# Shaping a minibinder against an octanoyltransferase

The surface this binder covers, on an octanoyltransferase from Pseudomonadota, is made of a helix face, a short stretch of strand and several surrounding loops. Hydrophobic side chains and glycines lie among positively charged residues, most of them arginines.

Target sequence: MSRFDASTVTVRDLGVVDYQACLRAMQDFTIRRGPATGDELWLLQHPPVYTLGLNARQAVLANPTGIPVVKCDRGGDISYHGPGQLVAYVLIDLRRRGWGVKQLVHALEQSVLDFLGERAIEAGRRPGAPGVYVDGRKIAQLGLRIRRGASYHGLSFNIDMDLAPFRQIRPCGIEGLEVTQLAALPGGKIPLNIAADGLRTQLLRRLEYNHTTVSSPDPA

Starting minibinder, 94 residues: MLTIEYTNYSGQKYKIKILDLSLEKFKKLKIGEDSSVKIEAENLETGEKKILTVFEYAYQDKGKKAIIIIDMELQIEHKVYLDKDGELKVEEIN

The predicted pose of the binder on its target:
């Protein structure tokens, strides 16, 4: 019987990936995983998409640009993804790790806070409102699903993107989501791949994984 | 009716009612099976109420069945279990 090393994670850089295909891949991974299945971290972008979480059924969405709207199984309300937003999906067996959801959320938020802190950008949390905020505007969004004690979905971090679609989420008197992005902040205009490398480093540290990016099957 | 009362980190007081987790549903949900439950969240200072659908799943807690109820936004992570008299109880995890 081989020993599983829970401190190892497979990191996948997936590029730009269709949302529904990625959603299905996360769901399939989570349903098929067993006690020896390693944790994974997927880094990627999506083409423009609005996603409707479990509690968004009754939300009103104006969509004059025709951006696809996809129902999904994460908690929460409506969100938006598009090019220039770095997405990190966290496929972690929380029961095996002995982690609660609060600990995972804290680690994800802290990873972005540490990334921004290294760049002298002041950022914070809001109690009761998971995410990372700069000057009261959300720069990173969290949404998770826990299924059979394992997580999927994750966080999105606004790097250098078109923010206008976020403004379309808030019709009918619902208080609007104010967002920002790294490129709108002093010293924040950096290439996406540099932001991805920096976020990956902080995620590996705060999630307490060894920084081997894969369990290599065997170079020998 | 299962209820949770707590004060969040910003000092806001909440009452949470777990609306659709009956003893019958608890008994039918198998270990490892996922489901969802509706809750009513009331901010006790403003009287504002929301109905939310949140996730649940069943697991073994020290040899006995329990159901975890989780919501990130409300900071809920609570265990539902049967007490010695066969009645549903709820308590905070961690």
């Amino acid at each position: 019987m081989s020993r599983f090393d829970a401190s190892t994670v497979t990191v996948r850089d997936l590029g730009v990936v269709d949302y529904q295909a990625c959603l299905r891949a996360m769901q399939d991974f989570t349903i098929r995983r067993g006690p020896a299945t390693g944790d994974e971290l997927w880094l990627l972008q999506h083409p423009p998409v609005y996603t409707l979480g479990l509690n968004a059924r009754q939300a009103v969405l104006a969509n004059p640009t025709g951006i696809p709207v996809v129902k999904c199984d994460r908690g929460g309300d409506i969100s938006y993804h598009g090019p220039g937003q770095l997405v990190a999906y966290v496929l972690i067996d929380l029961r095996r790790r002995g982690w609660g959801v609060k600990q995972l959320v804290h680690a994800l938020e802290q990873s972005v806070l540490d990334f921004l802190g290294e760049r002298a950008i002041e950022a914070g949390r809001r109690p009761g409102a998971p995410g990372v905020y700069v000057d009261g505007r959300k720069i990173a969004q969290l949404g998770l699903r826990i299924r059979r004690g394992a997580s999927y979905h994750g966080l999105s971090f606004n790097i250098d993107m078109d923010l206008a679609p976020f403004r379309q989420i808030r019709p009918c008197g619902i208080e609007g989501l104010e967002v920002t992005q790294l490129a709108a902040l002093p010293g924040g205009k950096i290439p996406l791949n540099i932001a991805a490398d920096g976020l990956r480093t902080q995620l590996l540290r705060r999630l307490e994984y060894n920084h081997t990016t894969v369990s290599s099957p065997d170079p020998a | 009716m299962l209820t949770i009362e707590y004060t969040n980190y910003s000092g806001q007081k909440y009452k949470i009612k777990i609306l659709d987790l009956s003893l019958e549903k608890f008994k039918k949900l198998k270990i490892g099976e996922d489901s969802s439950v509706k809750i009513e969240a009331e901010n006790l200072e403003t009287g504002e109420k929301k109905i939310l659908t949140v996730f649940e799943y069943a697991y073994q807690d020290k040899g006995k069945k329990a159901i975890i109820i989780i919501d990130m936004e409300l900071q809920i992570e609570h265990k539902v279990y049967l007490d010695k008299d066969g009645e549903l109880k709820v308590e905070e995890i961690n």

All structures here are modeled, so every effect on binding is a prediction and not a measurement. Mutations are always in the binder, and each variant is compared with its parent, the best design so far.

## E77→A

What happens when a glutamate on strand 6 shrinks to alanine? Predicted binding is greatly reduced, and the parent stays. Binder E77 rests against target G100 and V101 and hydrogen-bonds to the V101 backbone. The variant cannot be placed reliably, plausibly because alanine cannot supply that polar anchor.

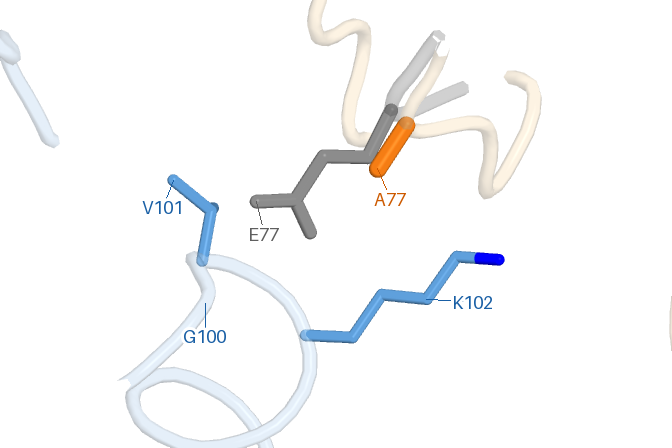
E77→A laid onto the parent's pose, with the old side chain gray, the new one orange, and target G100, V101 and K102 blue. Dashes in these pictures mark polar contacts in a single prediction; some don't hold up in repeat predictions, and the text doesn't count them.

## Y57→L

Can leucine stand in for a tyrosine on strand 4? The variant is expected to be a weaker binder, so tyrosine remains. Binder Y57 lies against target G149, whereas the leucine variant has no dependable pose. A flat ring may suit the exposed backbone at a glycine better than a branched chain does.

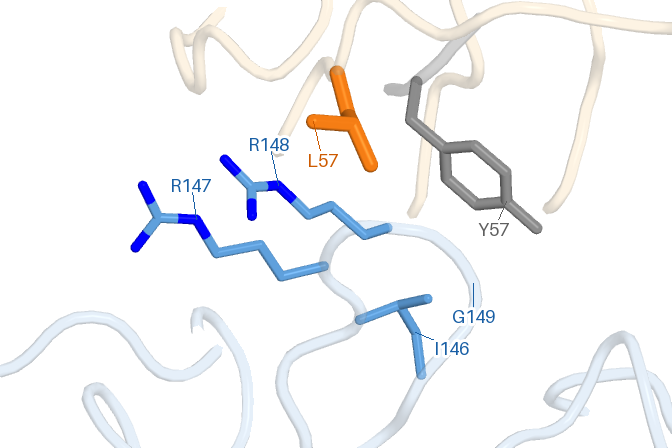
Y57→L beside target I146, R147, R148 and G149.

## Y9→F

Does this loop tyrosine's hydroxyl matter? Predicted binding is essentially unchanged, and the mutation is not kept. Neither ring touches the target steadily in this parent or its variant. Elsewhere, binder Q75 loses a backbone hydrogen bond to target K102 at no evident cost.

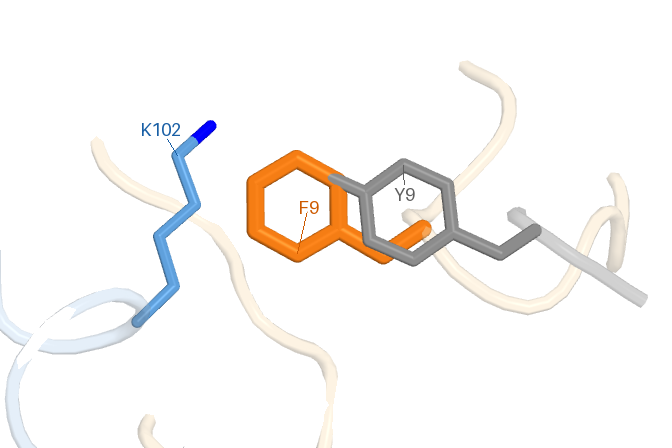
Y9→F near target K102, with the parent laid onto the variant's pose.

## D34→M

What if methionine replaces an aspartate on strand 3? Predicted binding is sharply reduced, so aspartate stays. Binder D34 lies against target R147, forms a salt bridge with it and hydrogen-bonds to the R148 backbone. No convincing complex emerges with methionine, suggesting that this arginine-rich stretch needs a negative partner.

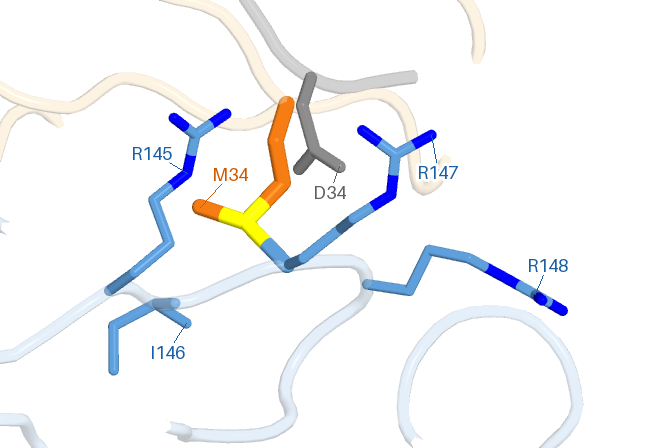
D34→M beside target R145, I146, R147 and R148.

## F55→E

How does glutamate fare in place of a phenylalanine on strand 4? A weaker binder is expected, and the parent stands. Binder F55 nestles among target L54, R74, G75 and R145. With glutamate the binder's placement is uncertain: despite the nearby arginines, this site seems to prefer a broad ring to a complementary charge.

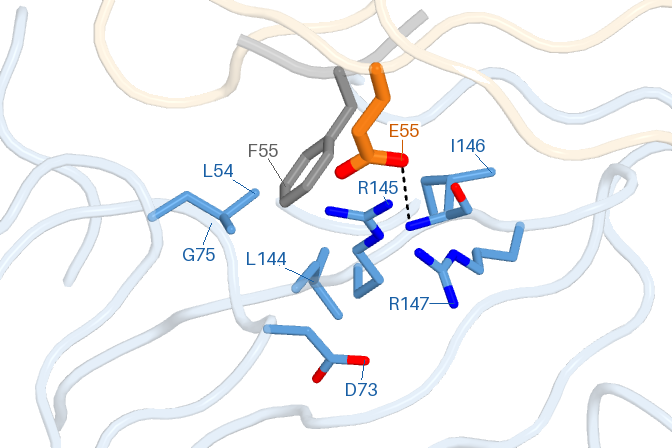
F55→E among target residues including L54, D73, G75 and R145.

## L52→S

Can a leucine on the same strand give way to serine? Predicted binding is reduced, and the variant is set aside. Binder L52 touches target N55, while serine leaves the pose unresolved. Hydrophobic bulk here may support the interface or the binder's own strand.

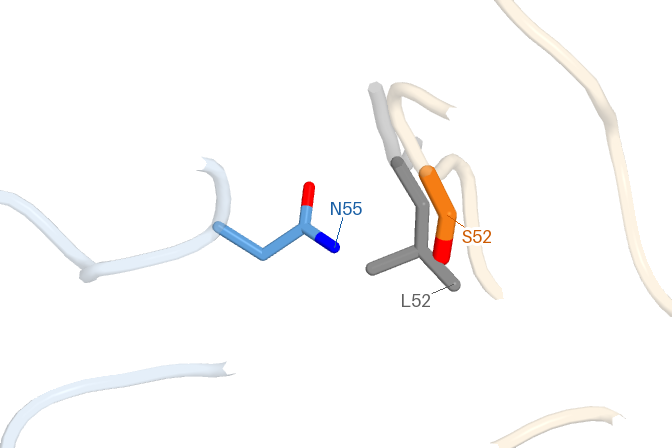
L52→S beside target N55.

## K38→W

What does a bulky tryptophan do on strand 3? It leaves predicted binding about the same, so lysine stays. Neither side chain engages the target consistently. Hydrogen bonds from binder D34 to target R148 and from binder Q75 to target K102 disappear without an apparent penalty.

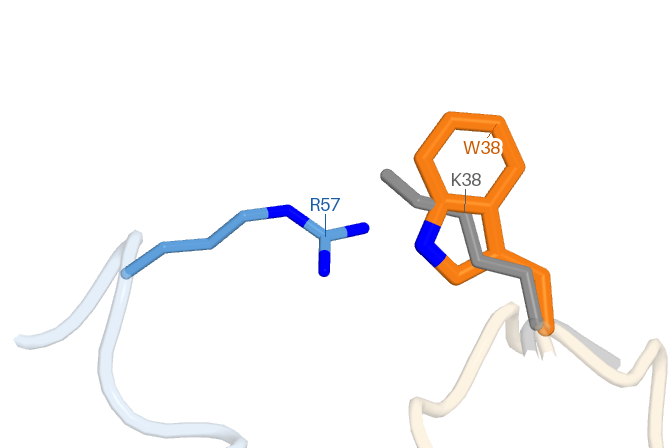
K38→W near target R57.

## L52→I + I70→T

What follows from pairing isoleucine on strand 4 with threonine on strand 5? Predicted binding is improved, and this variant becomes the parent. Binder I52 only grazes target N55, which leucine pressed against. Binder I70 met target V101 and I146, but T70 merely brushes I146.

Meanwhile, binder D34 gains a salt bridge to target R145, and the hydrogen bonds lost with K38→W vanish here too. The added charge pairing may help, but neither mutation can be credited alone.

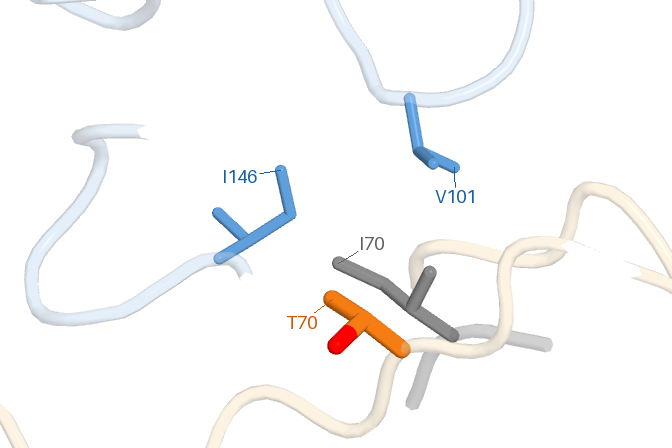
I70→T, one of the paired mutations, beside target V101 and I146.

## M72→A

What comes of trimming a loop methionine to alanine? The variant is expected to be a stronger binder and is carried forward. Binder M72 reached target V101, V105, P130, L142, G143 and L144, while alanine retains only L144.

New hydrogen bonds appear elsewhere: a backbone bond between binder T7 and target K102, and a bond from binder Y57 to target R148. Removing bulk may let the surrounding surfaces settle together.

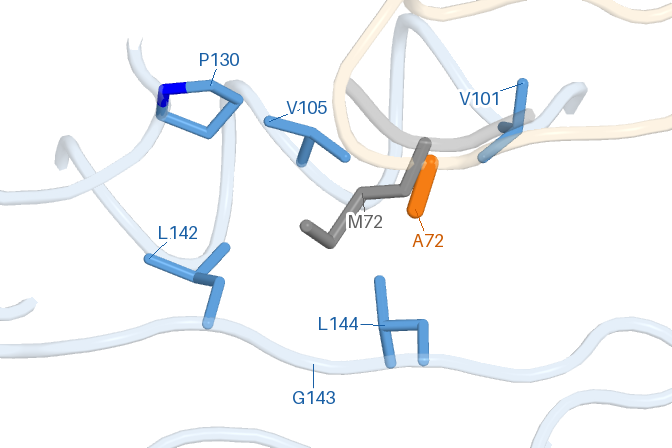
M72→A among target V101, V105, P130, L142, G143 and L144.

## Q75→T

Does threonine suit strand 6 as well as glutamine does? Predicted binding is improved, giving a new parent. Binder Q75 touched target K102, and T75 adds V105, perhaps through its methyl group.

Binder Y9 now meets target V105 and hydrogen-bonds to E109, while binder S10 contacts target P127. These gains appear to outweigh losing the bond from binder Y57 to target R148 and the contact of binder E73 with target P130.

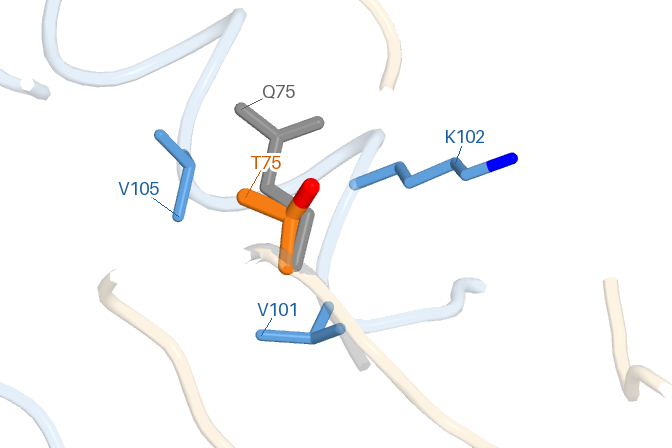
Q75→T beside target V101, K102 and V105.

## T53→I

What if a threonine on strand 4 becomes isoleucine? A much weaker binder is expected, so threonine is retained. Both residues contact target L54 and make a backbone hydrogen bond to N55. Binder T70 gains packing against target I146, while binder T7 loses its bond to target K102. These modest shifts do not readily explain so large a drop.

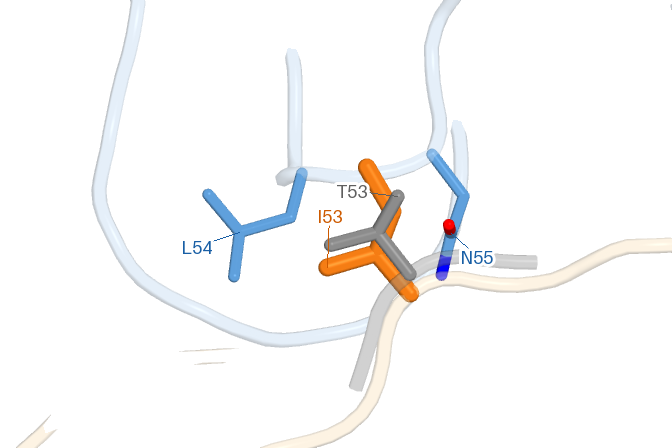
T53→I beside target L54 and N55.

## D34→T

Can small, polar threonine replace the strand 3 aspartate? Predicted binding is greatly reduced, and D34 stays. In the parent it lies against target R147 and forms a salt bridge with it, but the variant finds no reliable pose. Two quite different neutral replacements have now fared alike, which points to the lost charge.

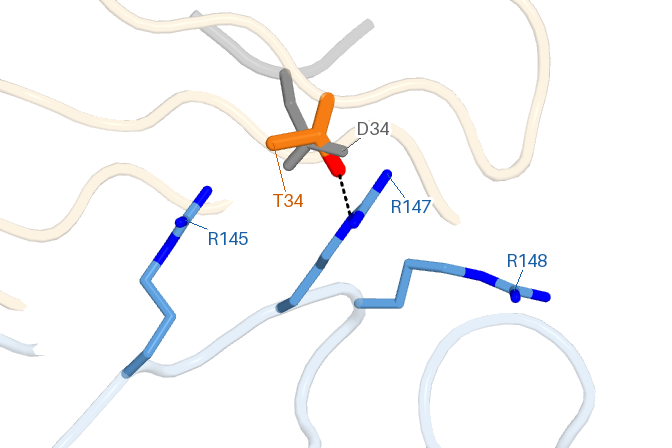
D34→T beside target R145, R147 and R148.

## I52→S

How does serine fare at position 52 in the current parent? The variant is expected to be a far weaker binder and is dropped. Isoleucine and serine both just skim target N55, so the contacts offer no explanation. Together with L52→S, this suggests that a hydrophobic residue helps hold strand 4 in shape.

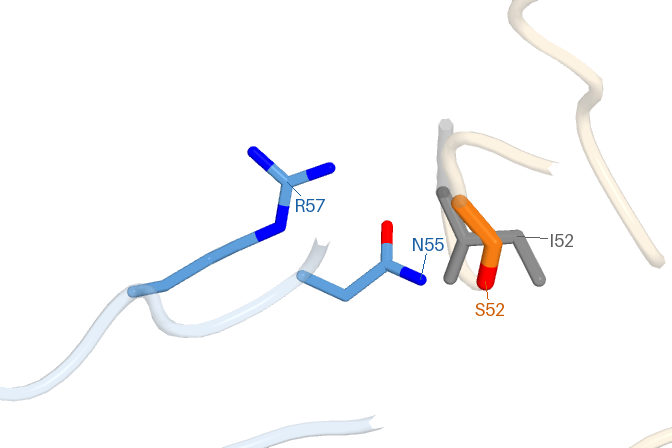
I52→S near target N55 and R57.

## S36→I

What happens when a serine on strand 3 grows into isoleucine? Predicted binding is improved, and the mutation joins the parent. Serine had no lasting target contact, whereas binder I36 reaches target L54, a hydrophobic pairing that probably contributes to the gain. Binder F55 also trades target G75 for D73, and binder Y57 gains a hydrogen bond to target R95.

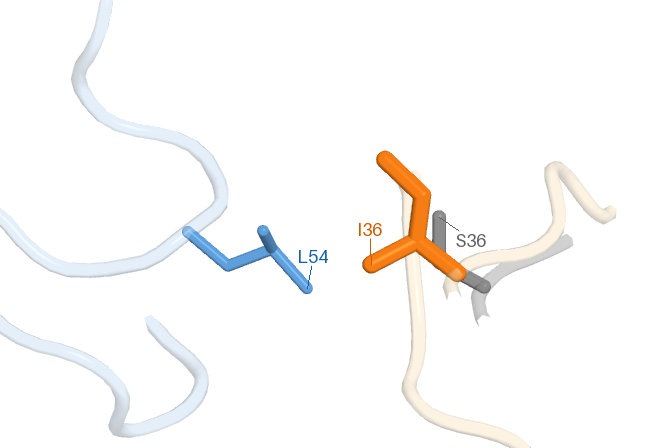
S36→I beside target L54.

## Y9→K + D34→E

What about lysine in the loop together with a longer acid on strand 3? Predicted binding is severely reduced, and neither mutation is kept. Binder Y9 lay against target K102, V105, H106, E109 and P130 and hydrogen-bonded to E109, but K9 holds no steady contact. Binder E34 preserves aspartate's salt bridges to target R145 and R147.

Binder E73 regains target P130, while hydrogen bonds from binder T7 to target K102 and from binder Y57 to target G149 are lost. The missing ring is the likelier cause, though the paired mutations leave this unproven.

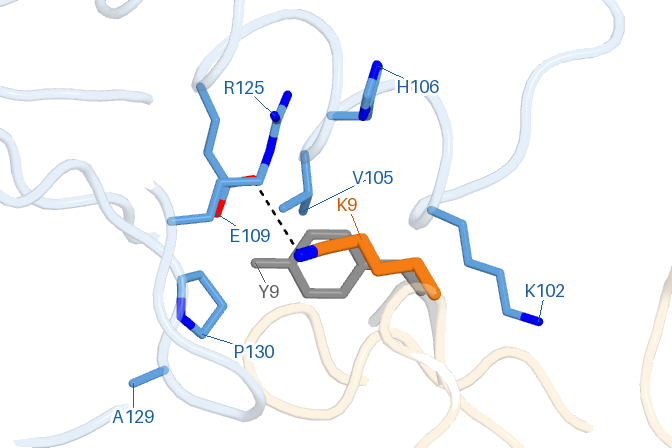
Y9→K, one of the paired mutations, near target residues including K102, V105, H106, E109 and P130.

## What this target wants from a binder

The best design carries S36→I + L52→I + I70→T + M72→A + Q75→T and is expected to be a much stronger binder than the start, with a confidently modeled interface.

Final sequence: MLTIEYTNYSGQKYKIKILDLSLEKFKKLKIGEDSIVKIEAENLETGEKKIITVFEYAYQDKGKKAIIITDAELTIEHKVYLDKDGELKVEEIN

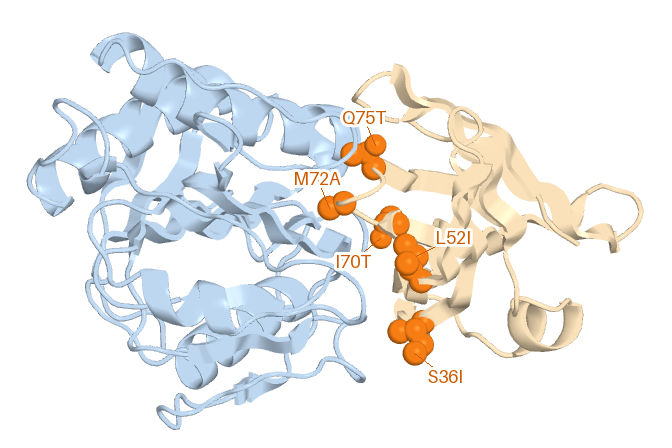
The final complex, with the target pale blue, the binder pale orange and the side chains that differ from the start as orange spheres.

The predictions favor acidic anchors on the binder: D34 facing target R145 and R147, and E77 meeting the backbone of target V101. They also favor aromatic rings, with binder F55 among target L54, R74 and R145, binder Y57 by target R148 and G149, and probably binder Y9 against the target's helix.

Around these anchors, the models prefer isoleucine at binder position 36 and threonine at 53, both against target L54, and a hydrophobic residue at binder position 52. Compact side chains suit binder positions 72 and 75, with alanine against target L144 and threonine against target K102 and V105.

The predictions argue against neutralizing the acidic anchors, swapping the contacting rings for nonaromatic side chains, or placing serine at binder position 52 or isoleucine at 53. They also discourage keeping a bulky residue, such as binder M72, merely because it touches more of the target.